Designing a minibinder against a cupin domain protein

The target is a cupin domain-containing protein from Actinomycetes, and the sequence used here may be one domain of it.

Target sequence: MIERWQLWMGETHVAPQAVSSNHHHGESETAISVRSGHPEFVFHDGDREVRIATAPGDYVFVPPYLPHREENPDPTAPAEVVIARSTQEAIVVNLPGLYPL

The site consists of several beta strands and their neighbouring loops, offering both backbone for hydrogen bonding and hydrophobic side chains for packing. The binder has 64 residues.

Starting design: GSSEIYTVRVETPDGRIIEVEVKSEAMAVVLEAMLKDMFRKYPDKPINLRRYPNGSFVISVDDQ

A model of the two together, with the target as the first chain:
Amino acid sequence: MIERWQLWMGETHVAPQAVSSNHHHGESETAISVRSGHPEFVFHDGDREVRIATAPGDYVFVPPYLPHREENPDPTAPAEVVIARSTQEAIVVNLPGLYPL
Amino acid sequence: GSSEIYTVRVETPDGRIIEVEVKSEAMAVVLEAMLKDMFRKYPDKPINLRRYPNGSFVISVDDQ
């Protein structure tokens, strides 16, 4: 039996020079649509740290349990993103790093 | 949660197929809509899919 259909969507403003905690979203899948700015996403692919620079129009998908962080390296311009998550509640599990310990 | 996988399959304006997998039906529906909206907004720009070993992916518009 399929669980109840769930989705959360929101628009997020990412301040200049912001750096999020390292975290994952548990069972939630996350899709990110970059509306403006050039936010960066950092994760570990099992071998190394990977940094993804983005531009307006890009979409990023983050699977369940994937440790990552967001950064906006721009000194003055904010970034705006639309986020979709596959659970209604916001699941944020803060981590000491990007690589599983 | 279900162990089911949902496939999002869309054709880019230049005729290539983007096919990705997600674990939520709701996410599949939304992602398909987002991708089709991207294609409408940027019909003449190349669309690139990058996949990573950890299961993440990025779909980018080649910007000028």

At the outset, binder F57 and I59, in the fourth strand, pair backbone to backbone with target F61 and Y59. The binder's helix runs from target W5 and L7 across to Y59, while its third strand and the following loop meet target F43, I52 and D45.

All structures and effects on binding here are computed judgments about a modelled interface, not measurements. Each variant is made from the best design so far, called the template, and compared with it.

Problem: Is M38L a mutation I'd regret ordering, binding-wise?

Solution: Not really; predicted binding is about unchanged, and the template stays. In the binder's helix, M38 rests against target Y59. Leucine keeps that contact and reaches target G57, while binder E25 and Y42 lose their contacts with target W5 and G57. Either hydrophobic side chain seems to serve.

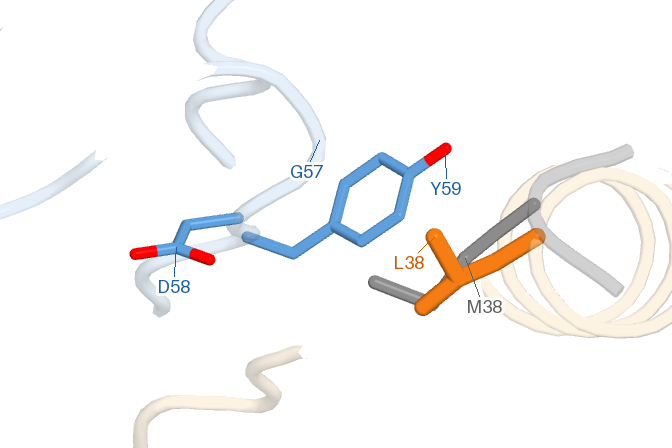
M38L beside target G57, D58 and Y59, with the old side chain gray, the new one orange and target residues blue. In every panel, a dashed line is a polar contact in that particular model; the text goes by what most predictions agree on, which may be fewer bonds.

Problem: How does the Y6N variant fare against the target compared with the template?

Solution: It is predicted to fare about equally and is not kept. Position 6, in the binder's first strand, makes no lasting target contact as tyrosine or asparagine, which probably explains the indifference.

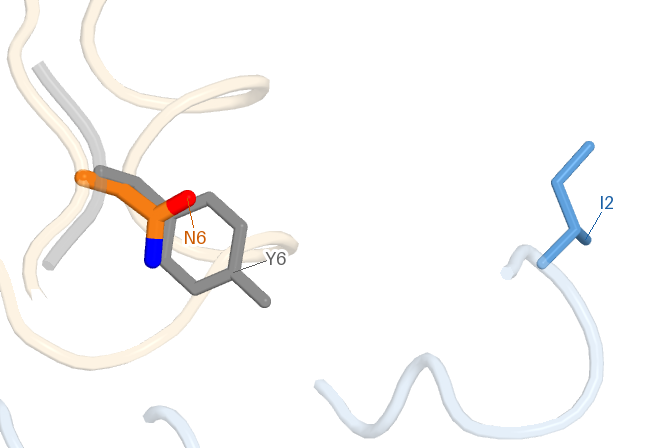
Y6N, shown with target I2.

Problem: Would the E25A variant be preferred over the template for engaging the target?

Solution: No; neither is predicted to bind better, so the template stands. Binder E25, in the helix, lies against target W5, and alanine gives up that contact. It appears to be dispensable.

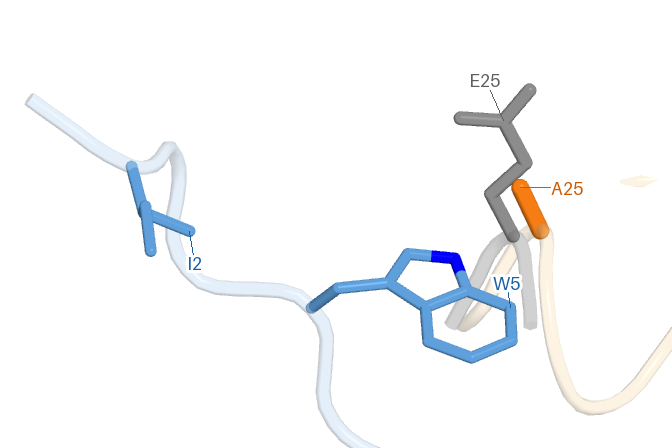
E25A, shown with target I2 and W5.

Problem: Is the Y42D variant worse at binding than the template?

Solution: Yes, it is predicted to be worse and is dropped. Y42, in a binder loop, covers target G57; with aspartate, the binder cannot be placed reliably. A short, charged side chain is plausibly a poor substitute for a broad ring lying over glycine.

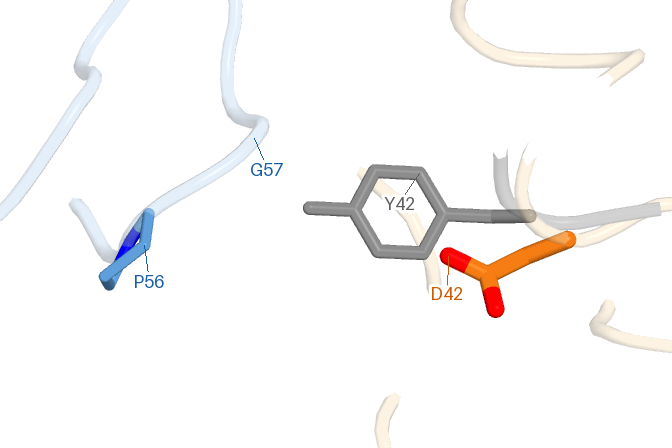
Y42D, shown with target P56 and G57.

Problem: Does Y42N/G55W strengthen or weaken the complex?

Solution: It weakens the modelled complex, and neither mutation is kept. Binder N42 loses tyrosine's contact with target G57, while position 55 in the fourth strand only grazes target F61 and P63, even as tryptophan. Elsewhere, binder S24 gains a hydrogen bond to target E29, binder S60 meets target D58, and binder E25 leaves target W5. Losing Y42 is the likelier cause given Y42D, but this pair cannot establish that.

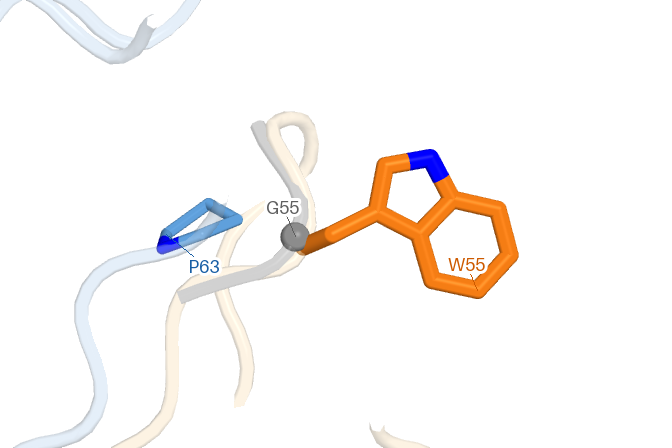
G55W, shown with target P63.

Problem: Would I regret ordering E4K/M38K?

Solution: Not really; computed binding is about the same, and the template is retained. Binder loop position 4 has no stable target contact either way. In the helix, K38 still lies against target Y59 and adds a hydrogen bond to the backbone of target G57. That gain may be offset as binder Y42 leaves target G57 and binder V61 loses its backbone hydrogen bond to target D58.

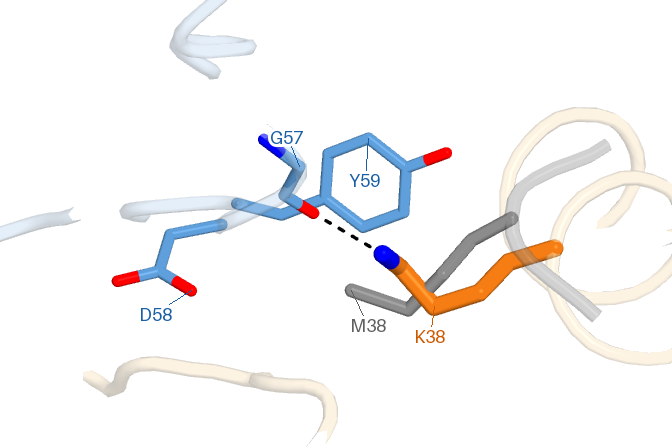
M38K, shown with target G57, D58 and Y59.

Problem: How does F57Q fare compared with the template?

Solution: It fares worse in the prediction and is discarded. Binder F57 both pairs with the backbone of target F61 and packs against that residue; the glutamine variant has no dependable bound arrangement. Glutamine offers the same backbone groups, so the missing ring is the likely problem.

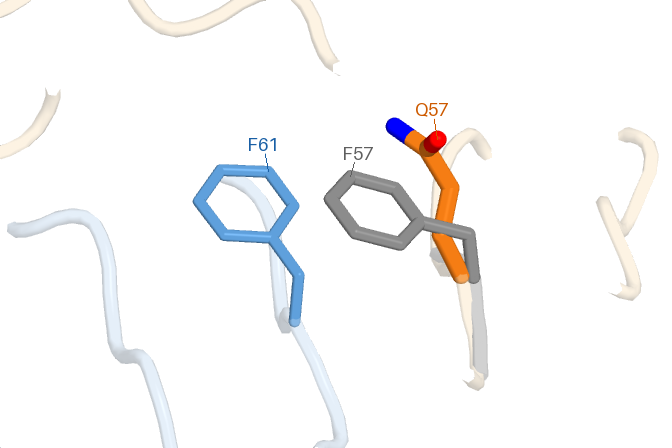
F57Q, shown with target F61.

Problem: Would A26T/I59V be preferred over the template for engaging the target?

Solution: Yes, it is predicted to bind better and becomes the template. In the binder's helix, T26 touches target W5 and L7 as alanine does, and binder V59 preserves the strand pairing with target Y59. Binder S24 gains a hydrogen bond to target E29, and binder M27 reaches target F61. The helix may settle more snugly, though neither mutation can be credited alone.

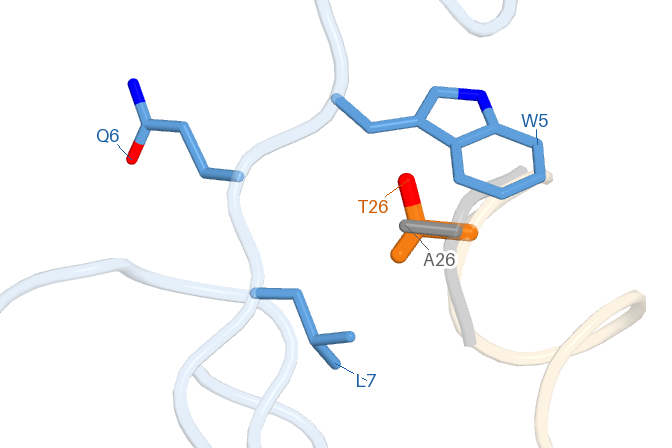
A26T, shown with target W5, Q6 and L7.

Problem: Is the S56A variant worse at binding than the template?

Solution: No, it is predicted to be better, and A56 is carried forward. At this position in the binder's fourth strand, both residues merely brush target F43, F61, P63 and L66, so the contacts do not explain the gain. Removing a hydroxyl from such hydrophobic surroundings may help.

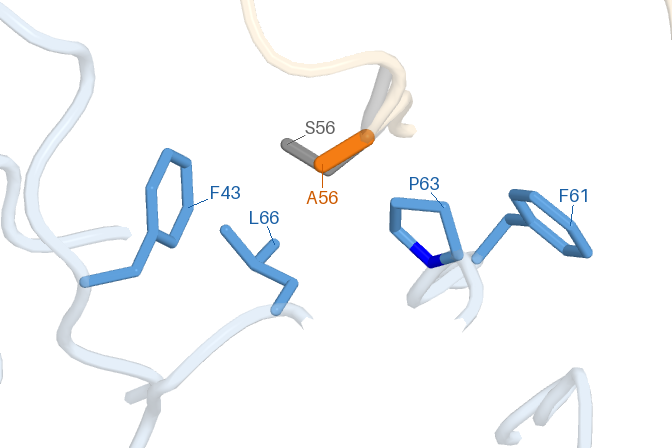
S56A, shown with target F43, F61, P63 and L66.

Problem: Does M34L/Y52N strengthen or weaken the complex?

Solution: It greatly weakens the predicted complex and is rejected. M34 in the binder's helix makes packing contact and a backbone hydrogen bond with target Y59, while Y52 in its third strand covers target F43, V50 and I52. The variant finds no convincing placement. Two separate patches change at once, so either could be responsible.

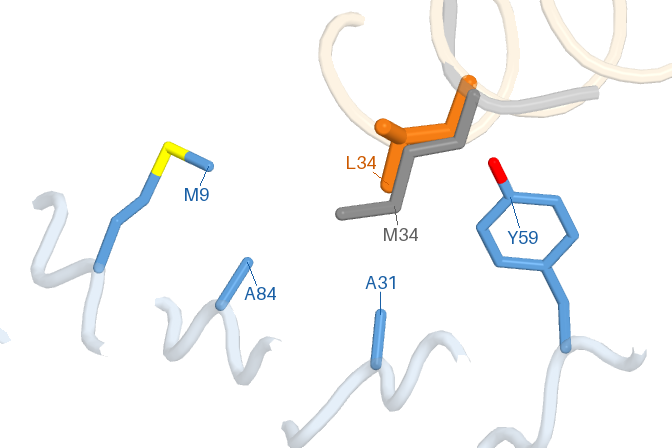
M34L, shown with target M9, A31, Y59 and A84.

Problem: Is V22W/V59H something I'd regret ordering?

Solution: Probably; predicted binding gets much worse, so the template stays. Binder V22, in the second strand, sits against target F61, and binder V59 pairs with target Y59. With both replaced, the binding arrangement becomes uncertain. Larger rings may crowd the interface or disturb strands that valine suits well.

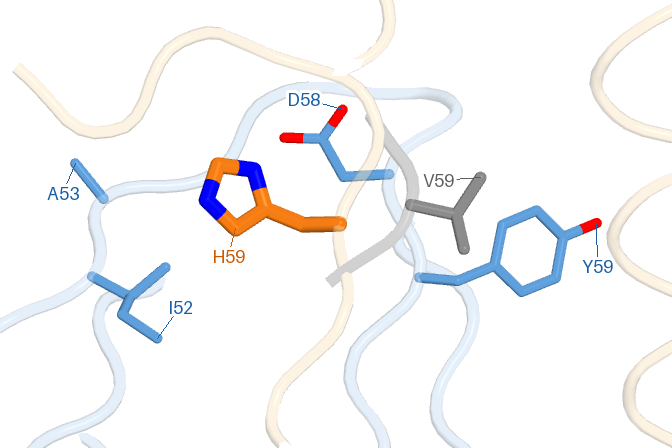
V59H, shown with target I52, A53, D58 and Y59.

Problem: How does K23Y/P53R fare against the target compared with the template?

Solution: It is predicted to fare better, and both loop mutations join the template. Binder Y23 keeps lysine's backbone hydrogen bond to target E29 and its packing with target E29 and P64, then extends over target F61 and P63. Binder R53 trades proline's contact with target D45 for a salt bridge to target D47. Meanwhile, binder A56 settles against target F43 and binder M27 leaves target T30. Aromatic packing and charge pairing are both plausible contributors.

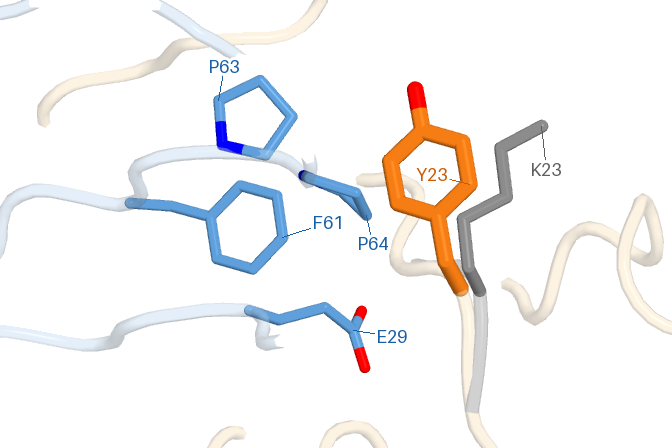
K23Y, shown with target E29, F61, P63 and P64.

Problem: Would R53P/V59I be preferred over the template?

Solution: No, the template is expected to bind better and is retained. Both mutations restore starting residues. Binder P53 touches target D45 again but forfeits the salt bridge to target D47, whereas binder I59 pairs with target Y59 just as valine does. The salt bridge is the visible loss, although isoleucine may also contribute.

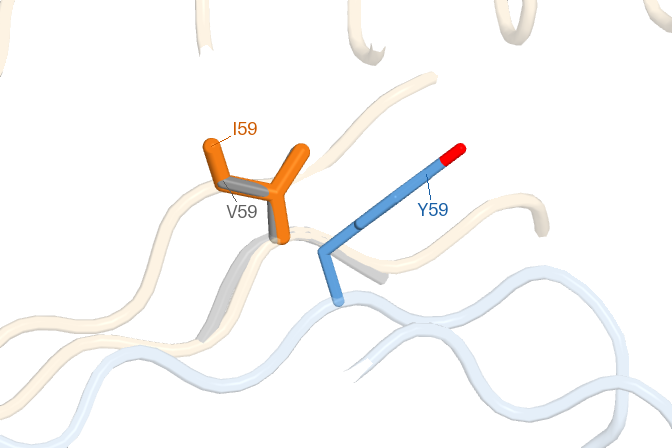
V59I, shown with target Y59.

Problem: Is V29A/F57M worse at binding than the template?

Solution: Yes, it is predicted to be far worse and is dropped. Binder A29 gains a helix contact with target W5 that valine lacks in this template, and binder M57 keeps both pairing and packing with target F61. However, binder Y23 loses target F61 and P63. Phenylalanine may help organize this cluster of rings, though V29A cannot be cleared.

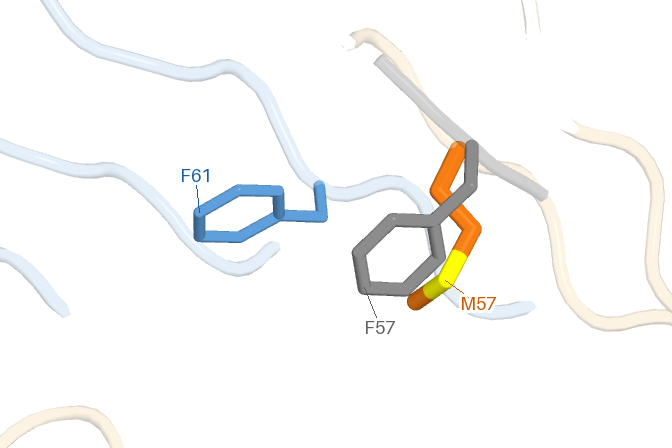
F57M, shown with target F61.

Problem: Does L31P/R53M strengthen or weaken the complex?

Solution: It sharply weakens the modelled complex and is not kept. No trustworthy placement emerges. Binder L31 only skims target A31, but proline lacks the backbone hydrogen a helix needs and may distort it. Methionine at binder position 53 also removes the charge that pairs with target D47. Both could matter.

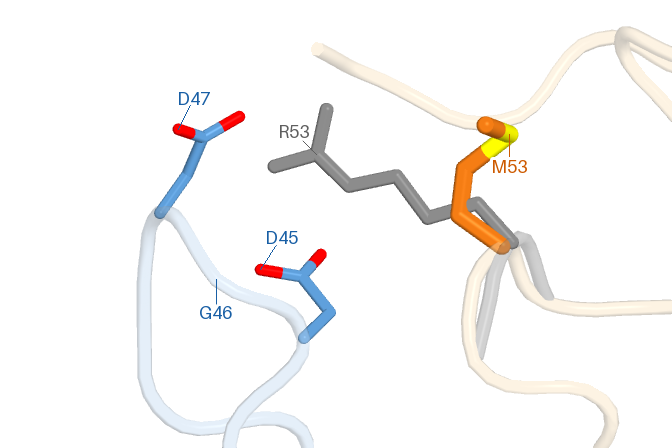
R53M, shown with target D45, G46 and D47.

Problem: Would I regret ordering E21V/F57L, binding-wise?

Solution: Probably; computed binding is much worse, and the template stands. Position 21, in the binder's second strand, hardly meets target F61 before or after. Binder L57 keeps the backbone pairing with target F61 but loses the packing, and binder Y23 slips off target P63. This suggests that strand pairing alone is insufficient, although E21V is not tested separately.

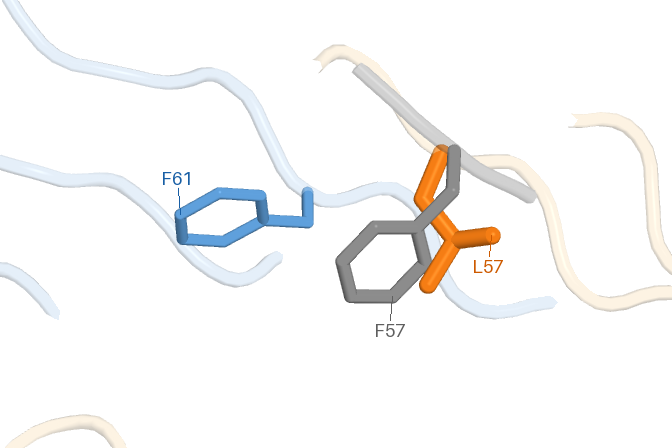
F57L, shown with target F61.

Problem: Briefly, how does Y52A fare compared with the template?

Solution: It is predicted to fare worse, so tyrosine stays. Binder Y52 reaches from the third strand to target F43 and I52, whereas alanine holds no steady contact. This single mutation suggests that covering the hydrophobic patch takes a large side chain.

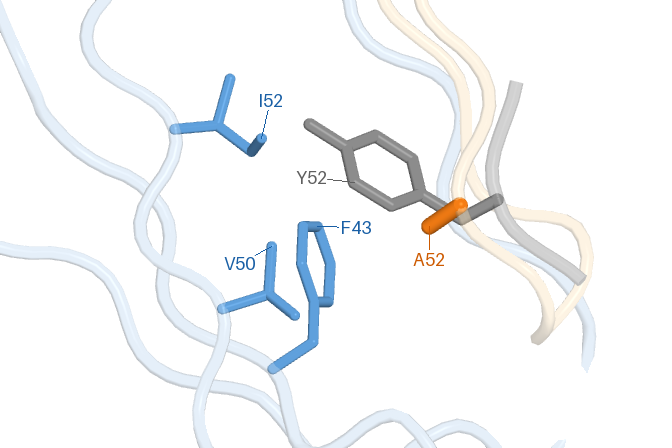
Y52A, shown with target F43, V50 and I52.

Problem: Would F57Y/V61Y be preferred for engaging the target?

Solution: No, the template is predicted to bind better and remains. Binder Y57 keeps phenylalanine's contacts with target F61. Further along the strand, binder Y61 still touches target G57 but loses valine's backbone hydrogen bond to target D58. Binder M27 shifts from target A31 and F61 to A84, and binder Y42 leaves target G57. Added bulk at either position may unseat the binder.

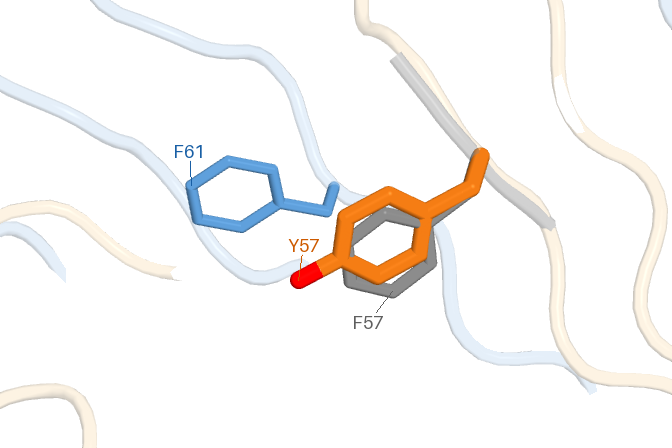
F57Y, shown with target F61.

Problem: Is R53Q/F57L worse at binding than the template?

Solution: Yes, it is far worse in the prediction and is set aside. Neutral binder Q53 loses the salt bridge to target D47. Binder L57 both pairs with and packs against target F61 this time, yet binder Y23 again loses target P63. Touching the target's ring may not be enough to replace phenylalanine, though the two mutations cannot be separated here.

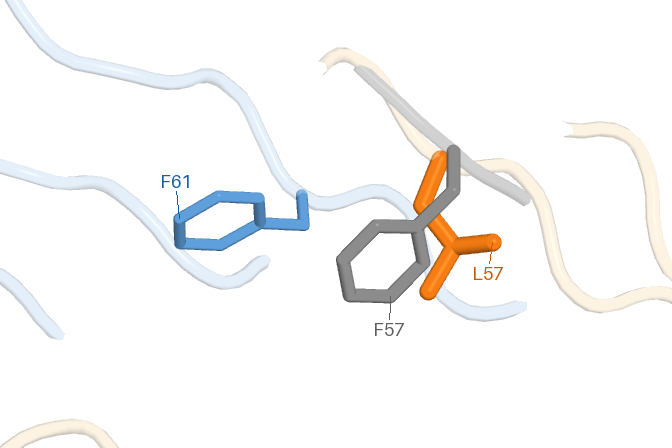
F57L, shown with target F61.

The best design carries K23Y/A26T/P53R/S56A/I59V. It is predicted to bind far better than the starting design, and its interface is modelled with confidence.

Final design: GSSEIYTVRVETPDGRIIEVEVYSETMAVVLEAMLKDMFRKYPDKPINLRRYRNGAFVVSVDDQ

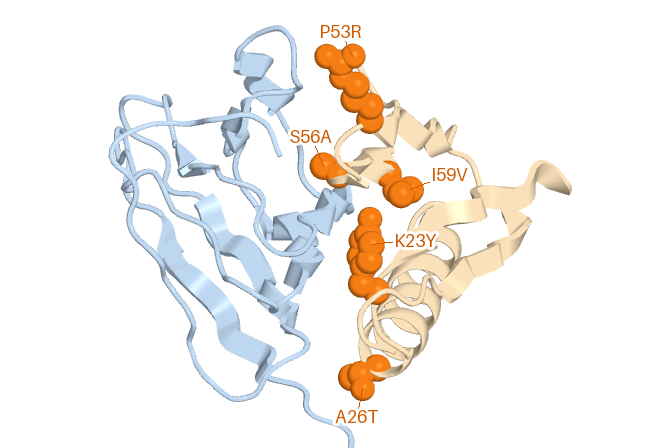
The final complex, with the target pale blue, the binder pale orange and side chains that differ from the start as orange spheres.

The predictions favor a binder that pairs a strand with target Y59 and F61 and surrounds that pairing with well-fitted hydrophobic side chains. Binder position 57 prefers phenylalanine: every variant replacing it does worse, although only glutamine is tested alone. Tyrosines suit binder position 52, over target F43 and I52, and position 42, over target G57, while alanine beats serine at binder position 56.

Other preferences come in pairs. An aromatic residue at binder position 23, against target F61, P63 and P64, is favored together with arginine at 53, facing target D47. Threonine at binder position 26 is favored together with valine at 59. Binder positions 4, 6, 25 and 38 tolerate the substitutions tried.

The predictions argue against swapping the interface's rings for small or polar side chains. With less certainty, because the mutations come in combination, they also discourage removing the positive charge at binder position 53, placing proline within the helix, and putting bulky rings in place of binder V22, V59 or V61.